The starting design is a 118-residue nanobody (VHH) modelled against a single-stranded DNA-binding protein from Alphaproteobacteria. It sits across strands and neighbouring loops of the target, making most of its contacts through CDR2 and CDR3.

Target sequence: MNNVNLAGRVAKDPETRGAVTTLIVATDRVKLRDGKTYVDDATGYTAKETEFHKVTCFNGLGKAGASRKKGDVVAITGRLHYSSWEDRDGVTRYGCEIIADKIDFF

Starting design: EVQLVESGGGLVQPGGSLRLSCAASGFTFDDYLMSWVRQAPGKGLEWIGRIYDEFFIDYNPSLKSLVTISRDNSKNTLYLQMNSLRAEDTATYYCARTDLFTYRMDYWGQGTTVTVSS

Computed backbone of the complex, before any changes:
């Protein structure tokens, strides 16, 4: 089984090329200091760190993804996909993306 | 070709302020995080912070009150505002392109030197 579930915010307006839409989804997790949560003095809220995820949406999900905007809250169900390619300089590059199977909007 | 060019360094008195710039070219600027790192003479690298946009900025907690990171994607430029400078802030300041997904700093500028001295 290869199953990923994310809930987060769209970090930038979607990019669409043909029937394929790419979303960047930002998720937060609580920061720890000495093994404990703490309040960020600048925000007054619990300190958090952000991670960004590339989500690729095909066909009908591509259209659904394309209708999103920066700041929208989404839930993604999908699968991990690893890839490699050579760039124009012949250097092997590696990537990880989530292939969307379902997108829920809020 | 990816290029990052820092500028704005120089001599400043203690208590003073300075704004550094980093001009970026050769890549899609707004697809990347951008980071500032400094190195004091004879010391190791000290991470200052990184920025994606106004909503996603992370700072080294020990430097947070000293610095403000910003960027202008229309000018392909990253900024570092430093205030209330002290002698220990004397360092070479680097900007680095930072991969959005791995947070690896894969291209670095040549650095600009800041000297805080009376």
């Amino acid at each position: 089984m290869n199953n990923v579930n994310l809930a987060g915010r769209v970090a930038k307006d979607p990019e669409t090329r043909g029937a394929v839409t790419t979303l960047i989804v930002a998720t937060d997790r609580v920061k720890l200091r000495d093994g404990k949560t703490y309040v960020d003095d600048a925000t007054g809220y619990t300190a958090k760190e952000t991670e960004f995820h590339k989500v690729t949406c095909f066909n009908g999900l591509g259209k659904a993804g394309a209708s999103r905007k920066k700041g929208d809250v989404v839930a993604i169900t999908g699968r991990l996909h690893y890839s490699s390619w050579e760039d124009r300089d012949g250097v092997t590059r590696y990537g990880c993306e989530i292939i969307a199977d379902k997108i829920d909007f809020f | 070709e990816v290029q990052l060019v820092e500028s704005g360094g120089g001599l400043v008195q203690p208590g003073g302020s300075l704004r550094l710039s980093c001009a970026a070219s050769g890549f899609t600027f707004d697809d990347y995080l951008m980071s500032w790192v400094r190195q004091a003479p004879g010391k190791g690298l000290e991470w200052i912070g990184r920025i994606y946009d106004e909503f996603f900025i992370d700072y080294n907690p020990s430097l947070k009150s000293l610095v403000t990171i910003s960027r202008d994607n229309s000018k392909n430029t990253l900024y570092l505002q430093m205030n209330s400078l002290r002698a220990e802030d004397t360092a070479t300041y680097y900007c680095a392109r930072t991969d959005l997904f791995t947070y690896r700093m894969d291209y670095w500028g040549q650095g600009t030197t800041v000297t805080v001295s009376s």

All structures and binding outcomes described here come from computational prediction rather than measurement. Numbering is sequential along each chain and follows no antibody scheme, and residues belong to the binder unless marked as the target's.

Tyr52 and Phe56 of CDR2 and Leu100 and Phe101 of CDR3 gather around target Phe52. Tyr52 also touches target Ala11, Phe56 reaches target Ala26 and Thr50, and Phe101 lies against target Ile24, His53 and Lys54. Asp31 in CDR1 forms a salt bridge with target Lys12, while Asp53 pairs with target Lys70, on which Phe55 also rests. Tyr103 hydrogen-bonds to the backbone of target Thr50, and framework Lys64 meets target Ala42. Each design is made from the incumbent, the best so far, and compared with it.

With Tyr52Arg/Asp58Ile in place, the binder is predicted to fall far below the starting design. Tyr52 lies against target Ala11 and Phe52, whereas Asp58 has no stable contact. The variant cannot be placed reliably, but a charged arginine plausibly suits that nonpolar patch less well than an aromatic ring.

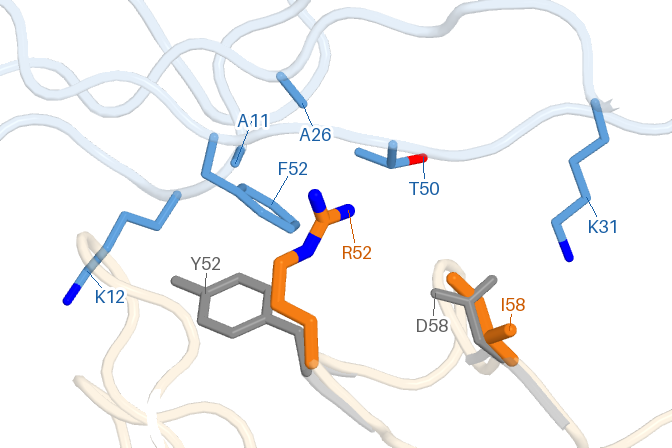
Tyr52Arg/Asp58Ile laid onto the incumbent's pose near target Ala11, Thr50 and Phe52, with old side chains gray, new ones orange and target residues blue. In every panel, a dashed line is a polar contact in that particular model; the text follows the consensus of the predictions, so the two can differ.

Assessed next, Tyr52Leu/Asp53Met/Asp58Glu is predicted to underperform the incumbent by a wide margin. Leucine keeps position 52 hydrophobic but lacks the flat ring, and methionine cannot reproduce the salt bridge from Asp53 to target Lys70. Either loss could matter, though no dependable pose shows what replaces them.

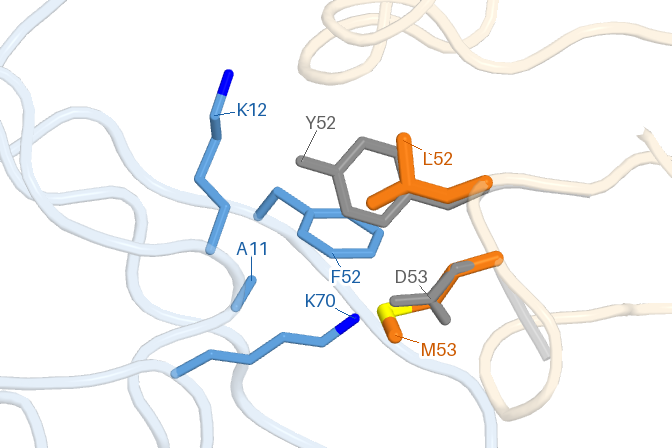
Tyr52Leu/Asp53Met superimposed on the incumbent's pose, with target Ala11, Phe52 and Lys70.

Following Tyr52Phe/Phe101Tyr, predicted binding is sharply reduced. One ring loses a hydroxyl and another gains one, both beside target Phe52. The added hydroxyl may be hard to accommodate near target Ile24, but the pose is uncertain and the old contacts do not explain so large a drop.

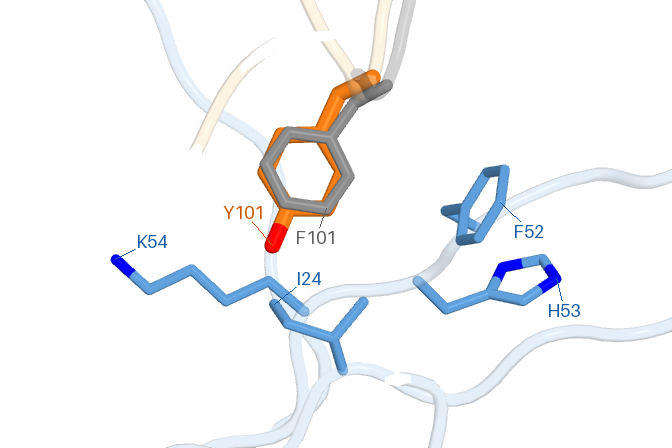
Phe101Tyr laid onto the incumbent's pose among target Ile24, Phe52, His53 and Lys54.

It would seem that Asp53Ser/Phe101Leu leaves predicted affinity much lower. Serine gives up the charge that pairs with target Lys70, while leucine replaces the ring lying against target Ile24, Phe52, His53 and Lys54. Without a reliable pose, the two effects remain entangled.

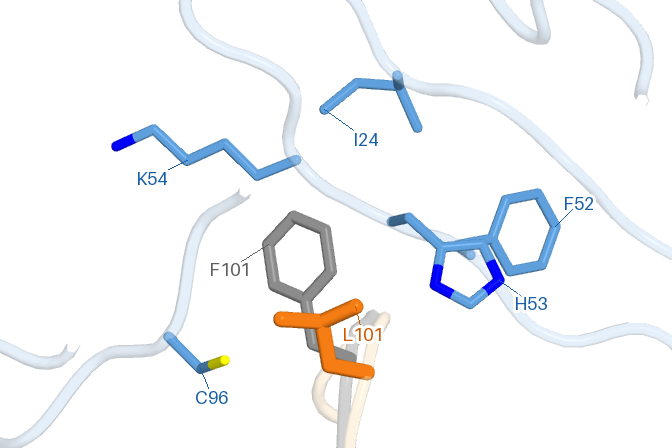
Phe101Leu overlaid on the incumbent's pose beside target Ile24, Phe52, His53 and Lys54.

For Asp30Leu/Phe56Ile, the predicted call is reduced binding. Asp30 only grazes target Lys12, whereas Phe56 spans target Ala26, Thr50 and Phe52. The design thus sheds a peripheral charge and a broad aromatic surface together, and its new contacts cannot be established.

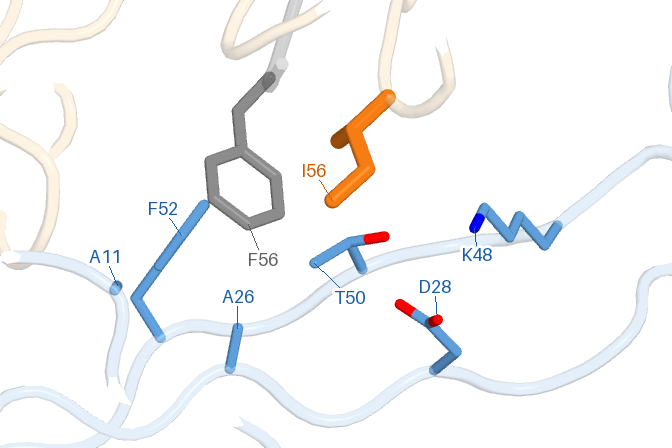
Phe56Ile with target Ala26, Lys48, Thr50 and Phe52.

With Tyr52Phe/Phe56Tyr/Phe101Leu in place, the binder is expected to trail the incumbent badly. All three mutations alter side chains that touch target Phe52. Each is chemically modest, but together they may disturb the fit around that ring, and no trustworthy pose emerges.

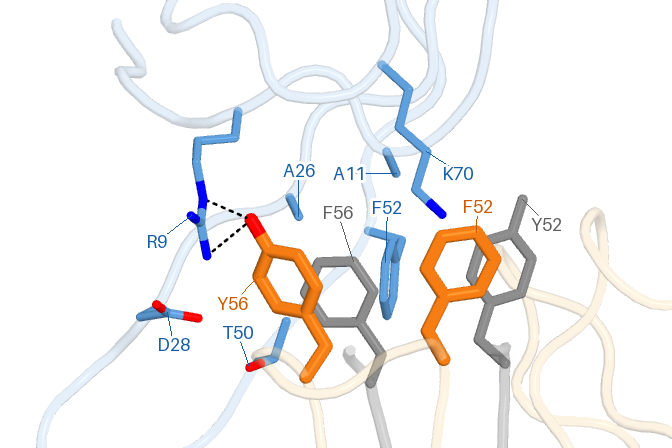
Phe56Tyr/Tyr52Phe near target Ala11, Ala26, Thr50 and Phe52.

On assessment, Asp31Trp/Phe101Met underperforms the incumbent in the prediction. Bulky tryptophan removes the salt bridge to target Lys12, along with a possible repulsion from target Glu15, and flexible methionine replaces the ring against the target's strands. The placement is too uncertain to attribute the loss to either.

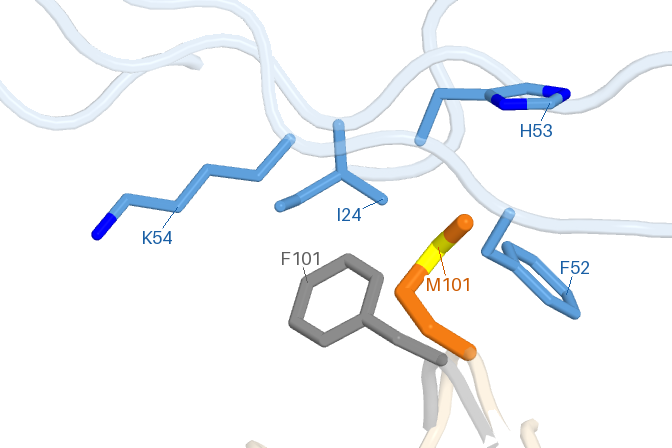
Phe101Met laid onto the incumbent's pose, with target Ile24, Phe52, His53 and Lys54.

Following Asp30Ser/Leu33Asp/Tyr107Asn, computed binding is greatly reduced. The original residues make only glancing contact, with target Lys12, Phe52 and Arg93 respectively. A carboxylate at position 33 could be costly beside the hydrophobic cluster, although the variant has no settled pose to support that inference.

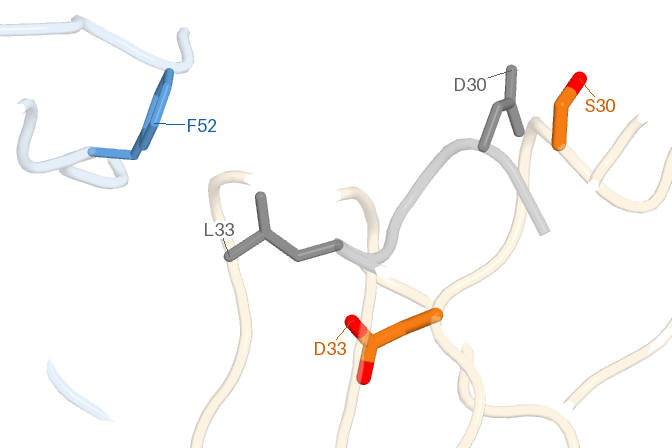
Asp30Ser/Leu33Asp shown with target Phe52.

Asp31Gly/Phe56Ile/Tyr103Thr appears to leave predicted affinity higher, and this design becomes the incumbent. Each mutated position does less than before: Gly31 only brushes target Lys12, Ile56 retains just target Thr50, and Thr103 loses the hydrogen bond to that residue's backbone.

The pose shifts, however. Asp30 gains a salt bridge and a backbone hydrogen bond with target Lys70, and Tyr52 gains a hydrogen bond to the backbone of target Ala11. Meanwhile Asp53 loses its bridge to target Lys70, and Phe101 leaves target Ile24 and Phe52. The smaller side chains may allow a better seating, but none can be credited alone, and Phe56Ile also features in an earlier, poorer design.

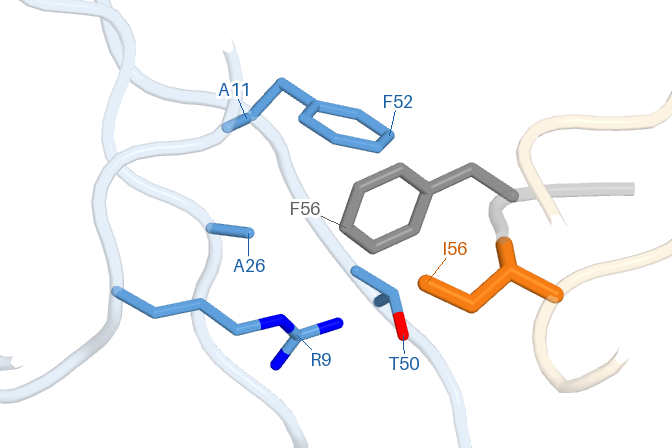
Phe56Ile near target Ala11, Ala26, Thr50 and Phe52.

For Asp30Asn/Tyr52Phe/Phe101Leu, the prediction is much weaker binding than the new incumbent's. Asparagine lacks the charge for the salt bridge to target Lys70, and phenylalanine lacks the hydroxyl for bonding to target Ala11. Leucine alters the contact with target His53 and Lys54. The polar losses are plausible causes, though the variant's pose is unresolved.

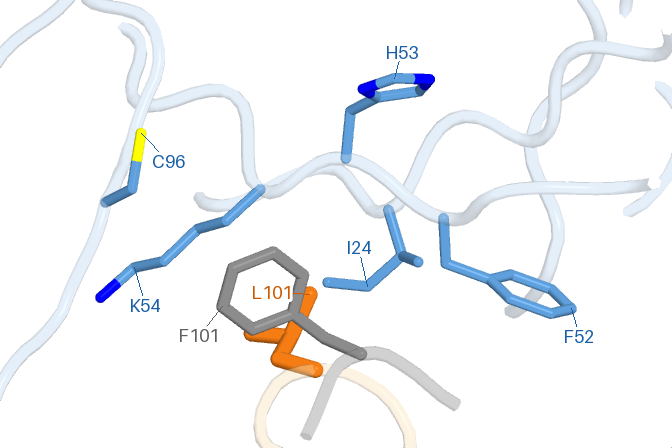
Phe101Leu with target Ile24, Phe52, His53, Lys54 and Cys96.

With Phe55Arg/Phe101Leu in place, the binder is predicted to outperform the incumbent, and both mutations are carried forward. Arg55 rests against target Tyr45, as Phe55 does in the shifted pose, and neighbouring Glu54 gains a hydrogen bond to that tyrosine. Leu101 keeps target His53 and Lys54 and recovers target Ile24 and Phe52. Its branched shape may suit this seating, but its presence in three poorer designs suggests that any benefit depends on context.

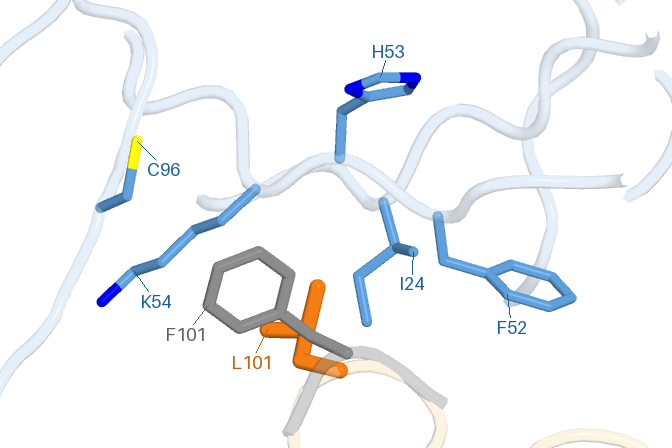
Phe101Leu among target Ile24, Phe52, His53 and Lys54.

Assessed against this incumbent, Asp30Ile/Tyr59Trp/Leu100Val is predicted to fare far worse. Isoleucine cannot form the salt bridge to target Lys70, tryptophan enlarges the ring at target Ala42, and valine shortens a side chain touching target Lys12, Ile24 and Phe52. Any of these could contribute, and no reliable pose distinguishes them.

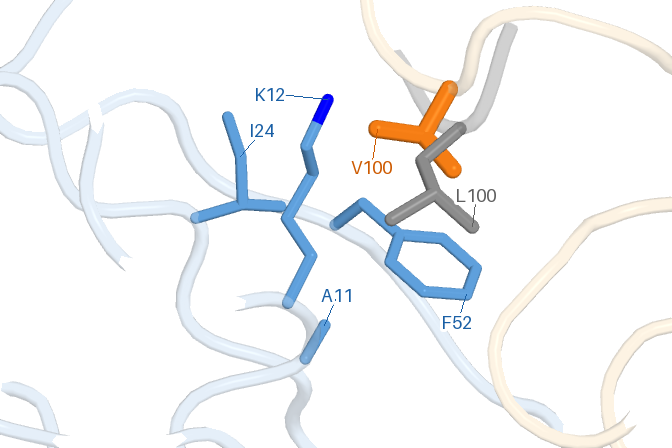
Leu100Val beside target Ala11, Lys12, Ile24 and Phe52.

Following Ile56Thr/Asp58Lys, predicted binding is enhanced, and the design takes over as incumbent. Threonine is branched like isoleucine and keeps the contact with target Thr50, but it is also polar and adds a hydrogen bond to target Lys48. Elsewhere, Asp30 settles against target Lys70 and Leu33 against target Phe52. Position 58 has no stable contact before or after, so the contacts point to Thr56, although the charge reversal may also contribute.

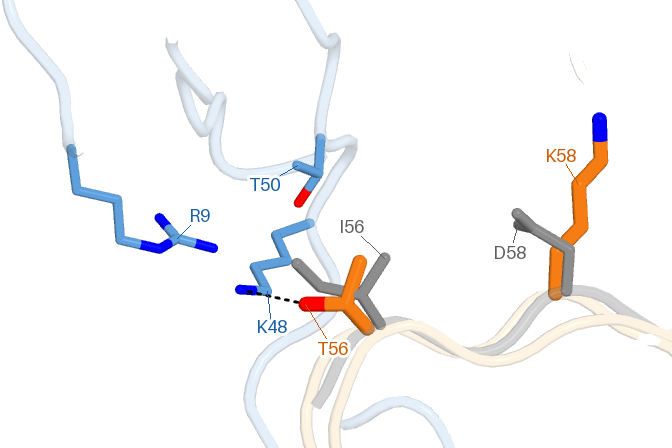
Ile56Thr/Asp58Lys with target Arg9, Lys48 and Thr50.

It would seem that Tyr52Arg/Leu101Ile leaves computed affinity far lower. Arginine again puts a charge where tyrosine meets target Ala11 and Phe52, and isoleucine moves the branch point of a side chain fitted against the target's strands. The pose is uncertain, but both designs containing Arg52 fare poorly.

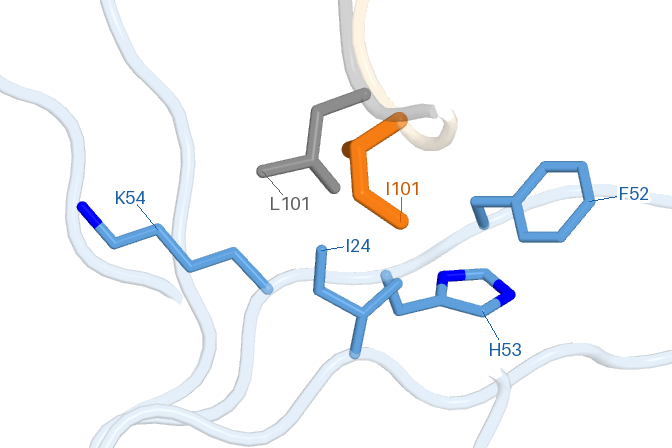
Leu101Ile superimposed on the incumbent's pose near target Ile24, Phe52, His53 and Lys54.

For Tyr52Phe/Tyr59Arg, the predicted call is essentially unchanged binding, and the incumbent stays. The binder's Phe52 still lies against target Ala11 and Phe52 but loses the backbone hydrogen bond. Arg59 keeps target Ala42, now also touched by Ile57, and adds a salt bridge to target Asp41. These gains may offset further losses: the Asp30 salt bridge, the Leu33 contact and the Glu54 hydrogen bond. The Tyr52 hydroxyl therefore appears dispensable in at least this setting.

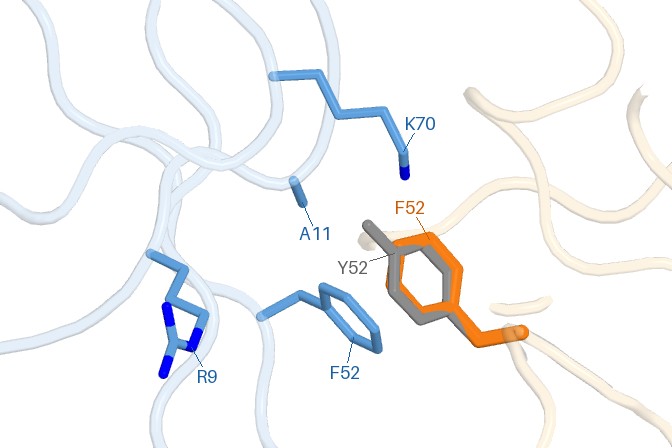
Tyr52Phe with target Arg9, Ala11, Phe52 and Lys70.

With Gly31Ala/Leu100Val/Arg104Glu in place, the binder is modelled as far weaker than the incumbent. Ala31 makes fuller contact with target Lys12, and Glu104 removes a positive charge near target Arg93 without finding a partner. Val100 keeps target Phe52 but no longer reaches target Lys12 or Ile24, and Glu54 loses hold of target Tyr45. Both Val100 designs drop steeply, which suggests that leucine's reach matters.

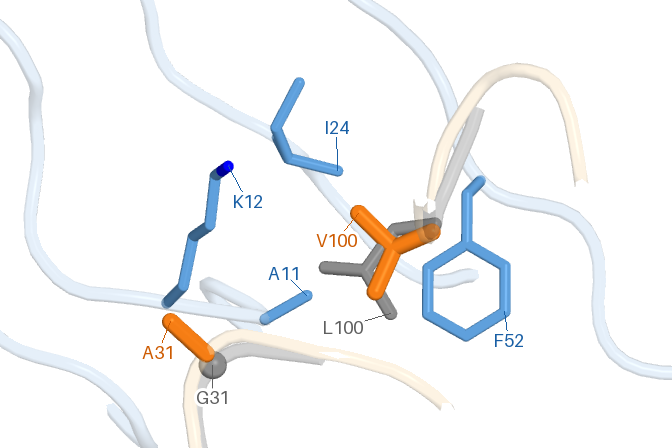
Leu100Val/Gly31Ala near target Ala11, Lys12, Ile24 and Phe52.

On assessment, Tyr52Met/Arg55Thr/Arg104Asp is predicted to underperform the incumbent severely. Met52 touches target Phe52 but loses both the packing and the hydrogen bond at target Ala11, and Asp104 has no lasting contact. Thr55 keeps target Tyr45 and bonds to target Lys48, while Thr56 gains a bond to target Arg9. These added hydrogen bonds apparently fail to compensate for the other changes.

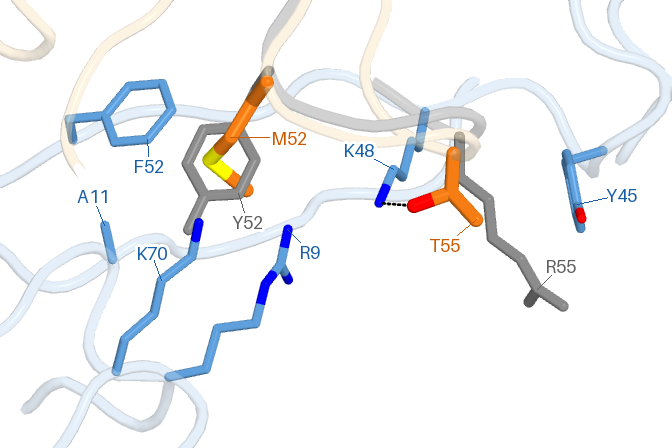
Tyr52Met/Arg55Thr with target Ala11, Tyr45, Lys48 and Phe52.

Following Tyr52Phe/Asp53Glu, modelled binding is greatly reduced. The longer Glu53 turns a faint contact with target Arg9 into a salt bridge, and the ring at position 52 keeps its packing without its hydrogen bond. Also lost are the Asp30 bridge to target Lys70, the Leu33 contact with target Phe52 and the Thr56 bond to target Lys48. Since Tyr52Phe is tolerated alongside Tyr59Arg, Glu53 may be disruptive here, or Arg59 may mask a cost there.

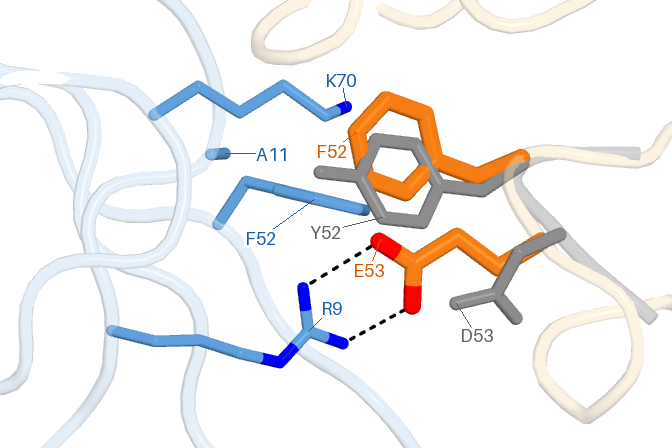
Tyr52Phe/Asp53Glu beside target Arg9, Ala11, Phe52 and Lys70.

Tyr52Val/Arg104Asp appears to leave predicted affinity much lower. Val52 retains target Phe52 but loses target Ala11 altogether, and Asp104 again finds no partner. The packing of Asp30 against target Lys70 and of Lys64 against target Ala42 also disappears. Valine is probably too small to stand in for the ring, though a cost from replacing Arg104 cannot be excluded.

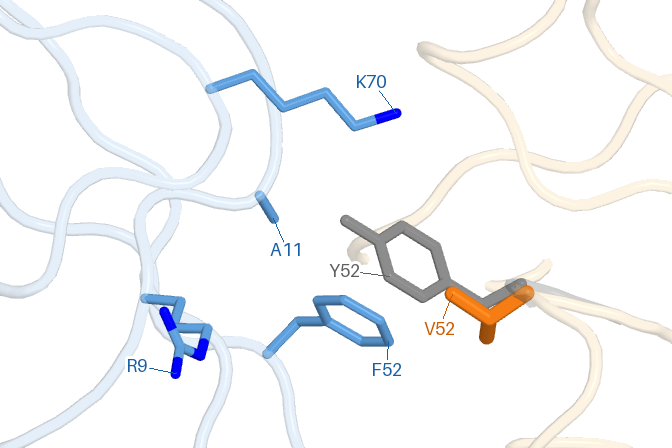
Tyr52Val near target Arg9, Ala11, Phe52 and Lys70.

The best design overall is the incumbent established by Ile56Thr/Asp58Lys. It differs from the start by Asp31Gly/Phe55Arg/Phe56Thr/Asp58Lys/Phe101Leu/Tyr103Thr, is predicted to bind far better, and has a confidently modelled interface.

Final design: EVQLVESGGGLVQPGGSLRLSCAASGFTFDGYLMSWVRQAPGKGLEWIGRIYDERTIKYNPSLKSLVTISRDNSKNTLYLQMNSLRAEDTATYYCARTDLLTTRMDYWGQGTTVTVSS

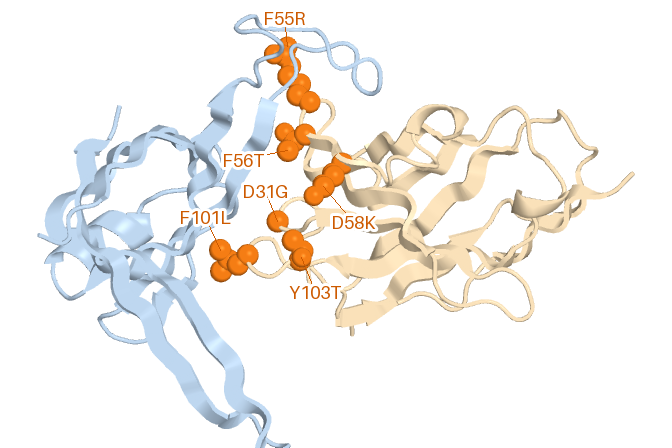
The whole final complex, with the target pale blue, the binder pale orange and side chains that differ from the start as orange spheres.

The predictions favor a binder that surrounds target Phe52 with hydrophobic side chains, here Leu33, Tyr52, Leu100 and Leu101. Position 52 is best served by an aromatic ring that also reaches target Ala11, with tyrosine adding a backbone hydrogen bond. Leucines at 100 and 101 extend the packing to target Ile24 in the final pose. Small residues at 31, 56 and 103 accompany the shift into that pose.

Around this core, the favored contacts are largely polar: aspartate at 30 for target Lys70, Glu54 and Arg55 at target Tyr45, and a small hydrogen-bonding residue at 56 for target Lys48 and Thr50. Ile57, Tyr59 and Lys64 hold the loop containing target Ala42 and Thr43, with Lys64 also pairing with target Asp40.

The predictions disfavor designs with a nonaromatic residue at 52, valine at 100, aspartate at 33 or no negative charge at 30. An acidic residue at 104 appears only in much poorer designs, even though Arg104 sits near target Arg93. Because every design combines mutations, these preferences are inferences, and a new salt bridge or hydrogen bond is best judged against the contacts lost elsewhere.